Tuning a nanobody against a DUF7683 domain

An isoleucine stands out from a helix of our target, a DUF7683 domain-containing protein from Enterobacterales. The starting nanobody gathers aromatic and aliphatic side chains around it, while its CDR3 loop runs along a neighbouring glycine-rich stretch of the target. All structures and binding outcomes here are computed rather than measured.

Target sequence: MISYSIEIFDKCSEELIKEIKIPNYQLDLVIEIMGFDTIEKESFIKGVGGFNVTKEQAVKLESLLMVEFHSEKYIIQIAGGEI

Starting nanobody: EVKLVESGGGLVQPGGSLRLSCAASGFTSLIQYIGWYRQTPGKQRDLVADILNDGIIDYGDSVKGRFTISRDNTKNTVYLQMNSLKPEDTAVYYCAAIVGDRVSSSYWGQGTQVTVSS

In silico complex, binder last:
Amino acid sequence: MISYSIEIFDKCSEELIKEIKIPNYQLDLVIEIMGFDTIEKESFIKGVGGFNVTKEQAVKLESLLMVEFHSEKYIIQIAGGEI
Amino acid sequence: EVKLVESGGGLVQPGGSLRLSCAASGFTSLIQYIGWYRQTPGKQRDLVADILNDGIIDYGDSVKGRFTISRDNTKNTVYLQMNSLKPEDTAVYYCAAIVGDRVSSSYWGQGTQVTVSS
């Protein structure tokens, strides 16, 4: 069972501040926004690895998920993980 | 730098066998995912077989039962044993990996040609 999330870290402390869950029905659009190549998509879907989210990608993800999370003070990643 | 080098490709008759090798070197971080992909001209790269860090193995539907992926941790090498080869298995085969703990990076080898003569 794999849950997918946007993970928000403080740049200075590198600690996880917030985790925004991604509903499974939106995964295809999230993958498209991230522009994953074939192996990155397989890895992400299988819950392996963590992938940096660029400013441009974050803006698109905020619009898709109807949330606001991007800041110059954060490192944003996307990952899957077992529950 | 991480380097993936494929070998073992070549020309083989239908029904034959080949064994591909992927030598991984130069990495300082954990390989989270490693596997084989293949590509025919004009098409996307397709999953052939992979091994996750926890040892879980997956195969593409068209190769199940004919191909076997394996890993030799002492040599940092991943193998693909290809049996009962068919003309439709003709492709460039790529070794590929996801490397890194928190921030992951993708790496691709240069590929090795496999040709199954009809």

Numbering runs sequentially along each chain and follows no antibody scheme. Each variant is built on the current lead, initially the starting nanobody, and compared with it.

Problem: Does Tyr33His with Ile98Phe weaken the predicted interaction?

Solution: Yes, it weakens greatly, and no reliable pose emerges. In the lead, both positions rest against that helix isoleucine, target Ile39. A more polar ring at 33 or a bulkier side chain at 98 could spoil the fit, but their effects cannot be separated.

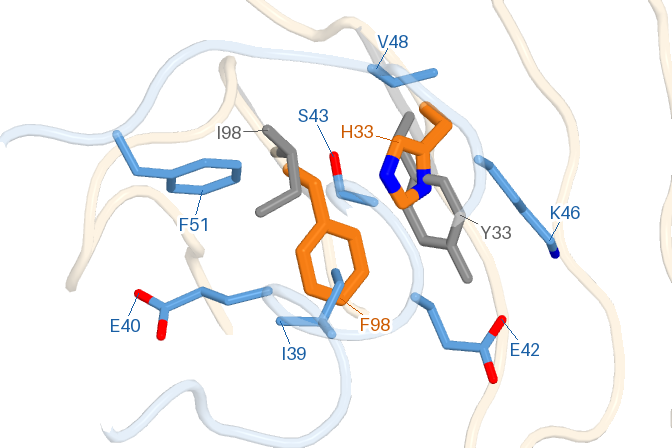
Tyr33His and Ile98Phe overlaid on the lead's pose, with old side chains gray, new ones orange, and target residues, including Ile39, Glu42 and Ser43, blue. These views use one predicted model apiece and draw its polar contacts as dashes; only those that persist from model to model count as bonds in the text.

Problem: Determine whether predicted binding rises after Gln32Trp and Ser104His.

Solution: No, it falls steeply, leaving the binder's placement uncertain. The lead's Gln32 touches target Val48, while its Ser104 lies against target Gly49 and Phe51 and hydrogen bonds to the backbone of Gly50. So close an approach may leave little room for a ring.

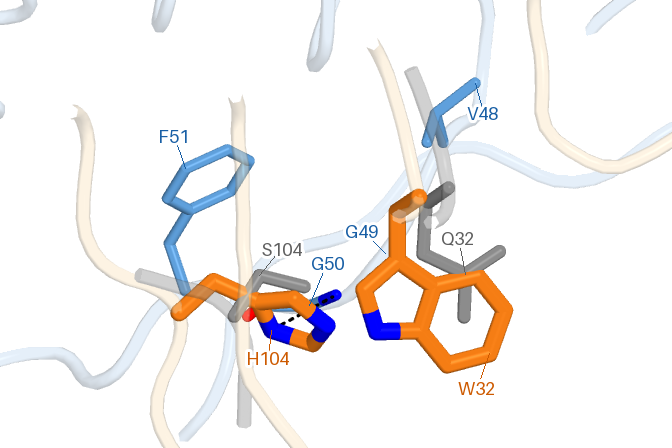
Gln32Trp and Ser104His beside target Val48, Gly49, Gly50 and Phe51.

Problem: Is modelled binding diminished in the Gln32Lys variant?

Solution: No, it is about the same, and the lead stays. Lysine only grazes target Val48. Binder Asp101 gains a backbone hydrogen bond to target Gly50, while binder Arg102 loses its salt bridge to target Glu14. Packing from position 32 appears dispensable.

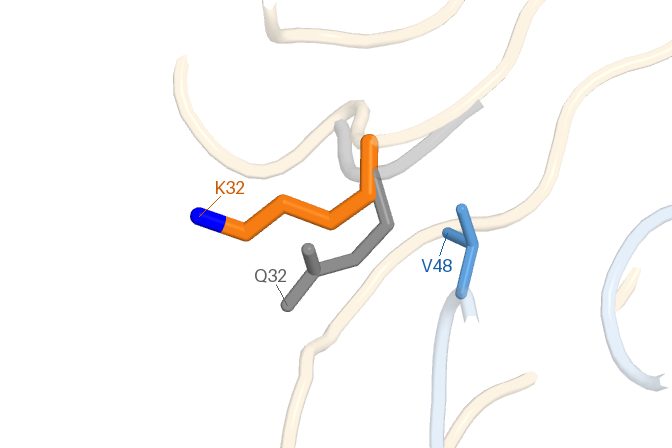
Gln32Lys beside target Val48.

Problem: Could Ala96Tyr with Ile98Ser cost the binder some of its predicted grip?

Solution: Yes, the grip loosens sharply, with no dependable pose. Both original side chains meet target Ile39. Tyrosine may crowd it, and serine would offer it much less nonpolar surface.

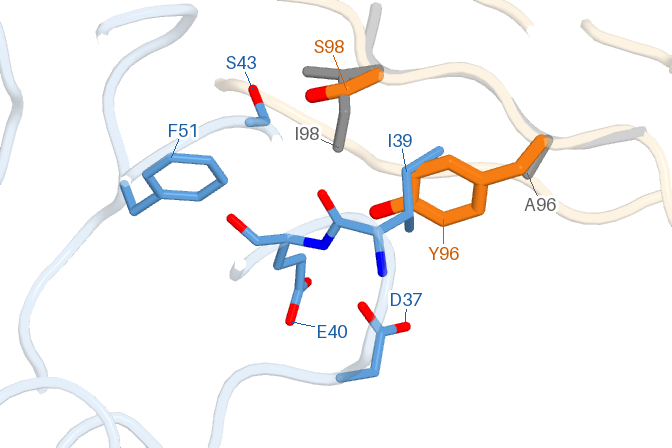
Ala96Tyr and Ile98Ser overlaid on the lead's pose near target Asp37, Ile39 and Glu40.

Problem: Does Ile98Glu with Ser104Tyr weaken the modelled interaction?

Solution: Yes, severely, and the new contacts cannot be trusted. Glutamate would put a negative charge where the binder's isoleucine meets target Ile39 and Glu40, and tyrosine would need space beside target Gly50. Either could be responsible.

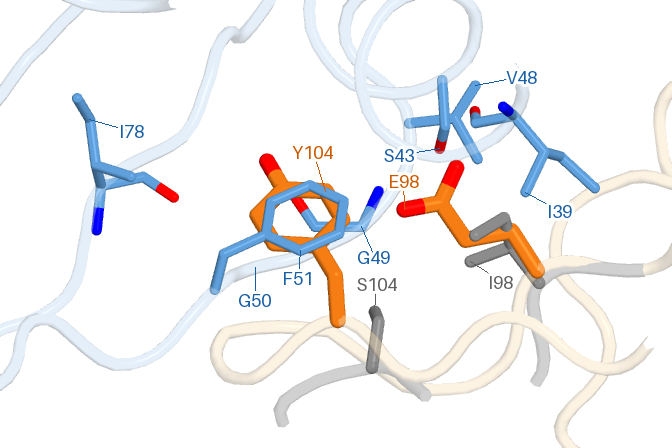
Ile98Glu and Ser104Tyr overlaid on the lead's pose near target Ile39, Gly50 and Phe51.

Problem: Determine whether computed binding rises after Ile98Leu and Ser104His.

Solution: No, it drops a long way, without a convincing pose. Leucine keeps position 98 aliphatic, so suspicion falls on replacing the small serine that bonds to the target's backbone, though this pair does not isolate it.

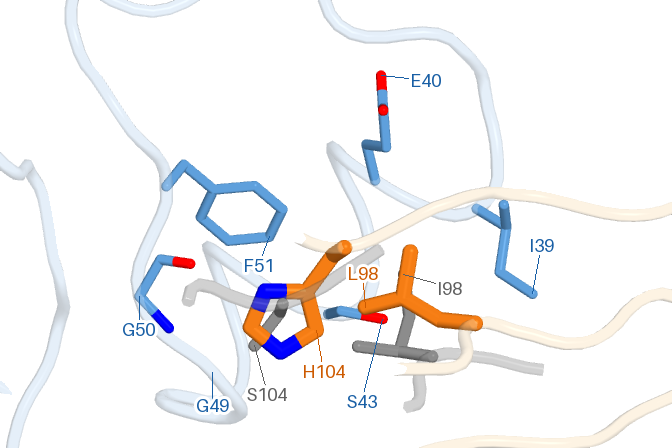
Ile98Leu and Ser104His with target Ile39, Ser43, Gly50 and Phe51.

Problem: Is predicted binding diminished in the variant carrying Asp50His and Arg102Tyr?

Solution: Yes, it is diminished. Binder His50 hydrogen bonds to target Glu42, replacing a pairing of like charges, but gives up the salt bridge to target Lys46. Binder Tyr102 keeps a backbone hydrogen bond to target Gln77 but loses the bridge to Glu14 and the contact with Phe9. Hydrogen bonds gained elsewhere apparently do not make up the difference.

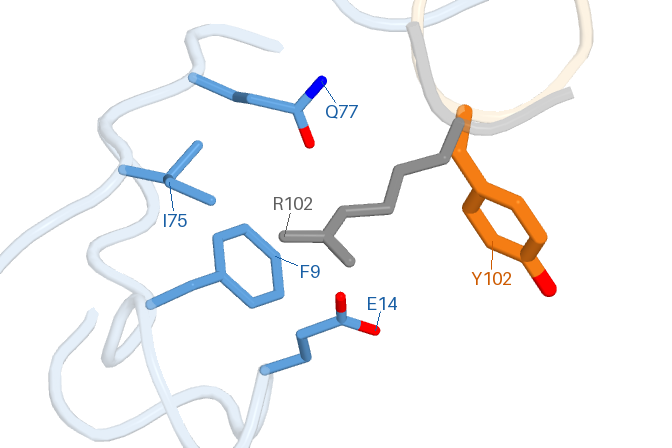
Arg102Tyr with target Phe9, Glu14, Ile75 and Gln77.

Problem: Could Asp101Arg with Val103Ser cost the binder some of its modelled grip?

Solution: No, the grip tightens, and this becomes the current lead. Binder Val103 simply leaned on target Asn52, whereas serine hydrogen bonds to Asn52 and Gln77. Both new residues also make backbone hydrogen bonds with target Gly50, where Asp101 had no lasting contact. This polar network may outweigh the loss of binder Arg102's bridge to target Glu14, but neither change can claim the credit alone.

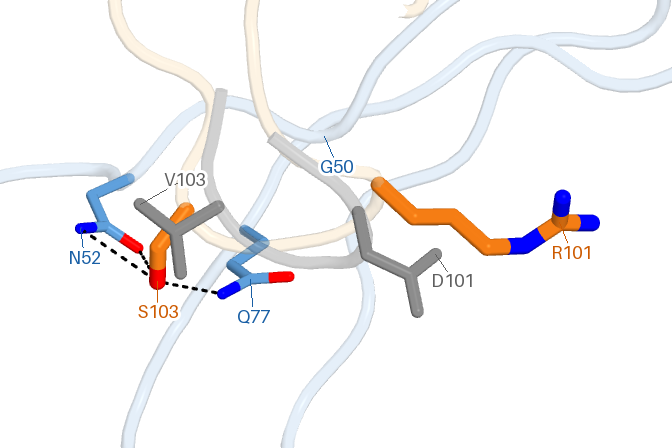
Asp101Arg and Val103Ser with target Gly50, Asn52 and Gln77.

Problem: Does Tyr33Gln with Ser104Thr weaken the predicted interaction?

Solution: Yes, by a wide margin, and the pose is in doubt. Glutamine removes the ring lying on target Ile39, Glu42 and Ser43. Threonine keeps a hydroxyl, but its extra methyl might crowd target Gly50 and Phe51.

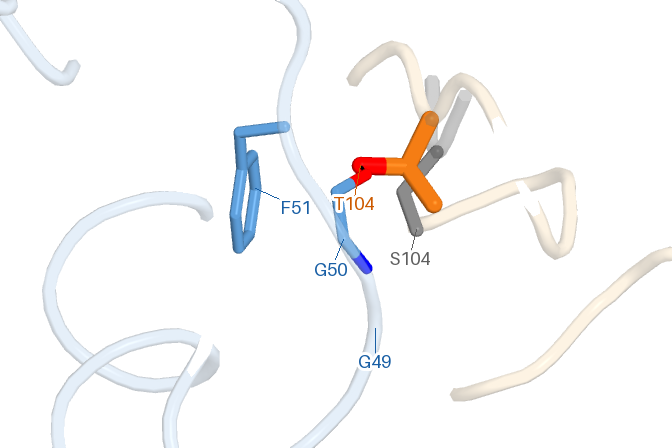
Ser104Thr beside target Gly49, Gly50 and Phe51.

Problem: Determine whether modelled binding rises after Asp58Tyr and Ala96Arg.

Solution: No, it falls heavily, and the binder cannot be placed reliably. Tyrosine cannot keep the aspartate's salt bridge to target Lys46, while arginine brings length and charge to the alanine's spot against target Ile39. The latter looks harder to accommodate, although that is an inference.

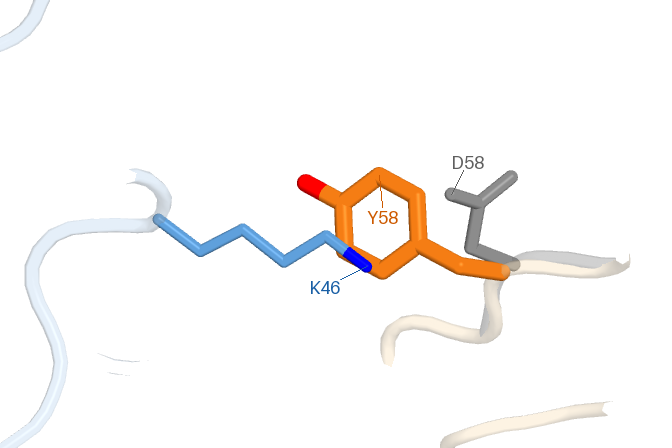
Asp58Tyr overlaid on the lead's pose beside target Lys46.

Problem: Is computed binding diminished in the variant with Leu52Thr and Arg102Lys?

Solution: Yes, it is diminished. Binder Leu52 lay against target Lys46 and Val48, but threonine hardly reaches Val48. Lysine loses the arginine's contact with target Phe9 and only brushes Gly50 and Gln77. Thinner packing at either site could explain the decline.

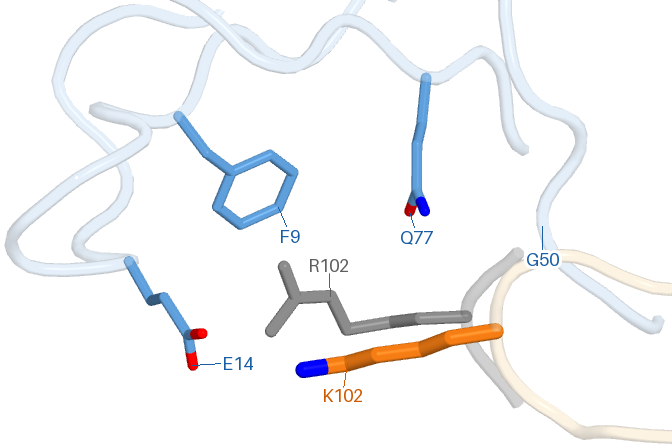
Arg102Lys with target Phe9, Glu14, Gly50 and Gln77.

Problem: Could Tyr33Met cost the binder some of its predicted grip?

Solution: No, the grip tightens, and Met33 joins the lead. Like tyrosine, it meets target Ile39, Glu42 and Ser43, and binder Tyr37 and Leu47 now settle against Glu42 too, although binder Ser103 loses its backbone bond to target Gly50. A flexible, nonpolar chain may follow the helix better than a rigid ring.

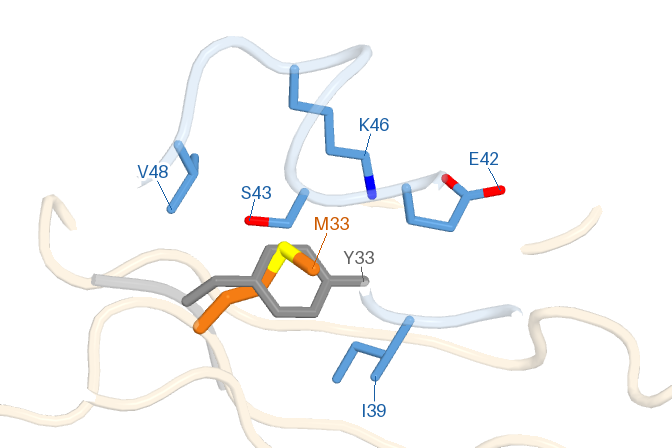
Tyr33Met with target Ile39, Glu42 and Ser43.

Problem: Does Met33Arg weaken the modelled interaction?

Solution: Yes, it weakens it greatly. Arginine still contacts target Ile39 and Glu42, and even hydrogen bonds to Ser43, but its positive charge lands near target Lys46. Repulsion, along with the cost of burying a charge, probably outweighs the new bond.

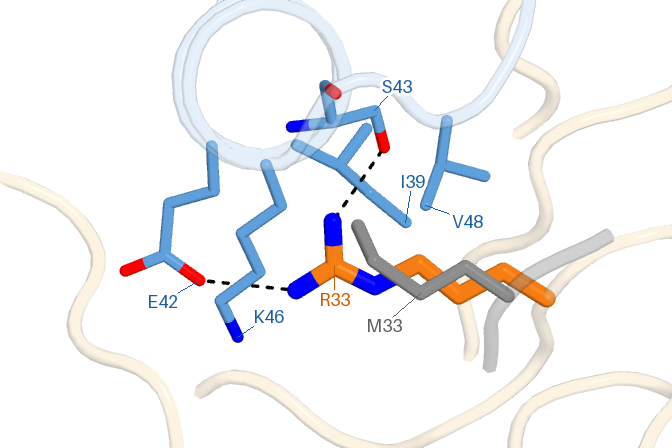
Met33Arg with target Ile39, Glu42, Ser43 and Lys46.

Problem: Determine whether predicted binding rises after Ala97Phe and Ile98Phe.

Solution: No, it plunges, and no trustworthy pose remains. The lead's Ala97 only skims target Ile39, while its Ile98 sits against Ile39, Glu40 and Ser43. Adjacent rings may overfill this space or distort the base of CDR3.

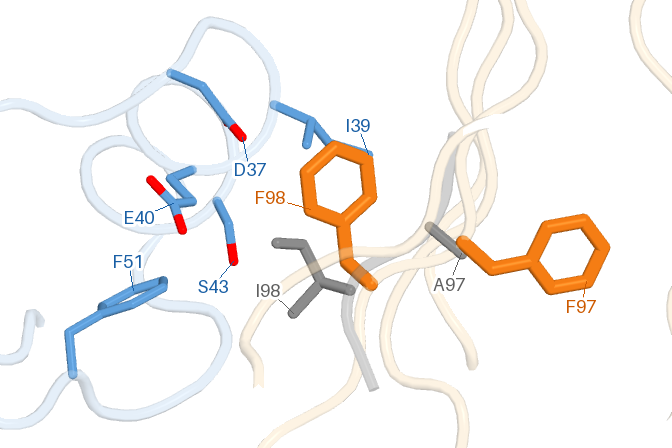
Ala97Phe and Ile98Phe overlaid on the lead's pose near target Ile39, Glu40 and Ser43.

Problem: Is modelled binding diminished in the variant with Ala97Gly and Ile98Leu?

Solution: No, it is essentially undiminished, though the lead stays. Glycine, like alanine, scarcely meets target Ile39. Leucine keeps the helix contacts and also reaches target Val48 and Phe51, while binder Gln32 and Tyr37 lose some packing. Position 98 seems to accept another aliphatic residue of the same size.

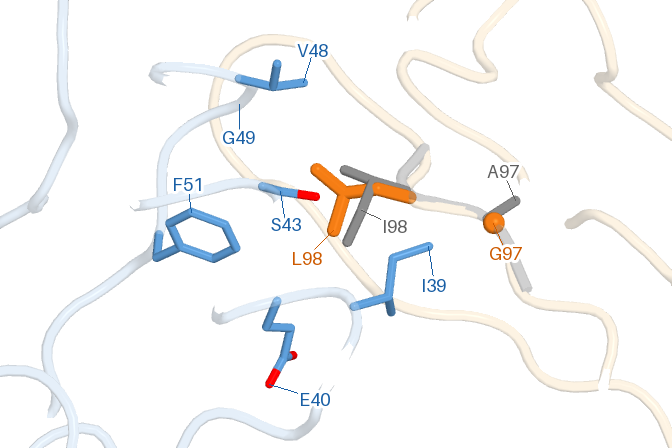
Ala97Gly and Ile98Leu with target Ile39, Val48 and Phe51.

Problem: Could Asp50Ala cost the binder some of its computed grip?

Solution: No, the grip stays much as before, and the change is not kept. Alanine removes both the salt bridge to target Lys46 and the negative charge near target Glu42. The lost attraction and relieved repulsion may roughly cancel.

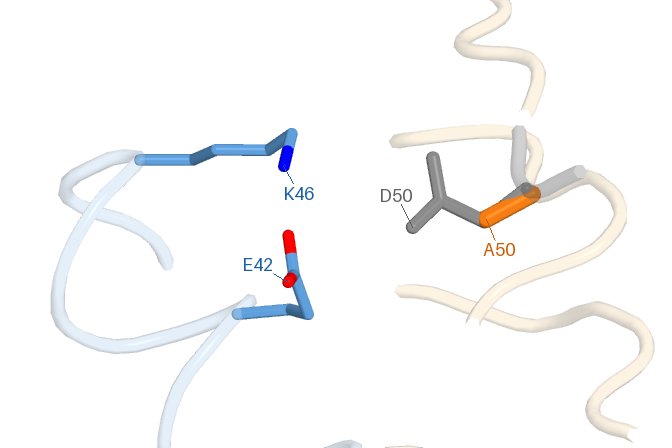
Asp50Ala with target Glu42 and Lys46.

Problem: Does Arg101Asn weaken the predicted interaction?

Solution: No, it is essentially unaffected, and the lead stands. Asparagine makes the same backbone hydrogen bond with target Gly50, suggesting that the arginine side chain contributes little.

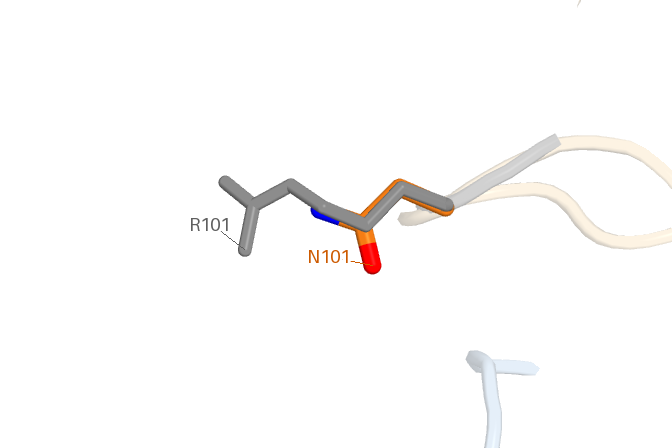
A close-up of Arg101Asn on the binder.

Problem: Determine whether modelled binding rises after Asp58Tyr and Arg101Gly.

Solution: Yes, it rises, and both changes are kept. Tyrosine gives up the salt bridge to target Lys46 but still lies against it, and removes a negative charge near target Glu42. Glycine lets go of target Gly50, while binder Ser103 trades its bonds to the side chains of target Asn52 and Gln77 for one to the Asn52 backbone. Less repulsion, a more flexible loop, or both could account for the gain.

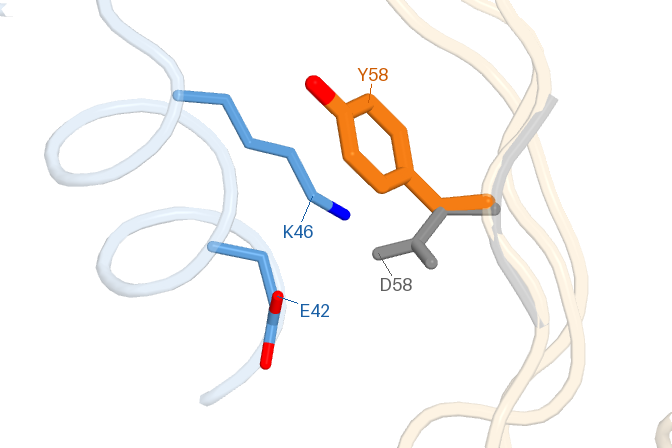
Asp58Tyr with target Glu42 and Lys46.

That variant is the best overall. It differs from the start by Tyr33Met, Asp58Tyr, Asp101Gly and Val103Ser, and is predicted to bind far better, with a confidently modelled interface.

Final nanobody: EVKLVESGGGLVQPGGSLRLSCAASGFTSLIQMIGWYRQTPGKQRDLVADILNDGIIYYGDSVKGRFTISRDNTKNTVYLQMNSLKPEDTAVYYCAAIVGGRSSSSYWGQGTQVTVSS

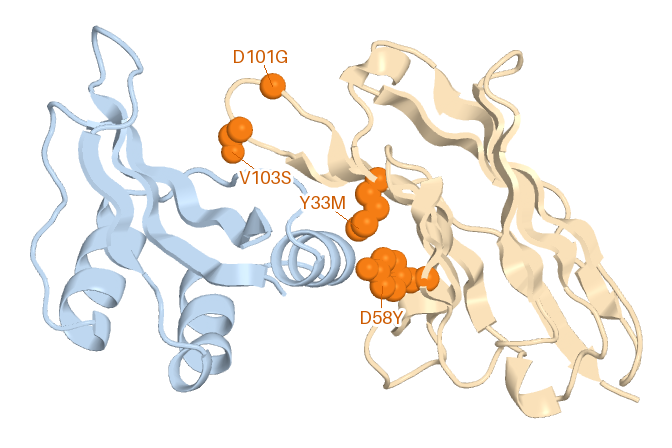
The whole final complex, with the target pale blue, the binder pale orange, and side chains that differ from the start as orange spheres.

The predictions favor a snug, nonpolar surround for target Ile39, built from binder Met33, Tyr37, Ala96, Ile98 and Trp108. Methionine is preferred to tyrosine at 33, and leucine appears acceptable at 98. Arginine at 33 is one to avoid. Bulk at 96 or 97 and aromatic or polar residues at 98 also look risky, though that evidence comes from paired changes.

Along the target's loop, the predictions favor small hydrogen bonding residues: binder Ser104 against target Gly50, and binder Ser103 against target Asn52. Every variant replacing Ser104 fares far worse, always alongside another change, whereas binder position 101 is permissive.

Around the edges, the favored design rests Tyr58 on target Lys46 and Leu52 on target Val48, pairs Arg102 with target Glu14, and hydrogen bonds Ser106 to target Asp37 and Glu40. Arg102 seems worth keeping, since both paired variants that replace it lose predicted binding. An acidic residue facing target Lys46 appears to earn little, probably because the target's own Glu42 sits so close.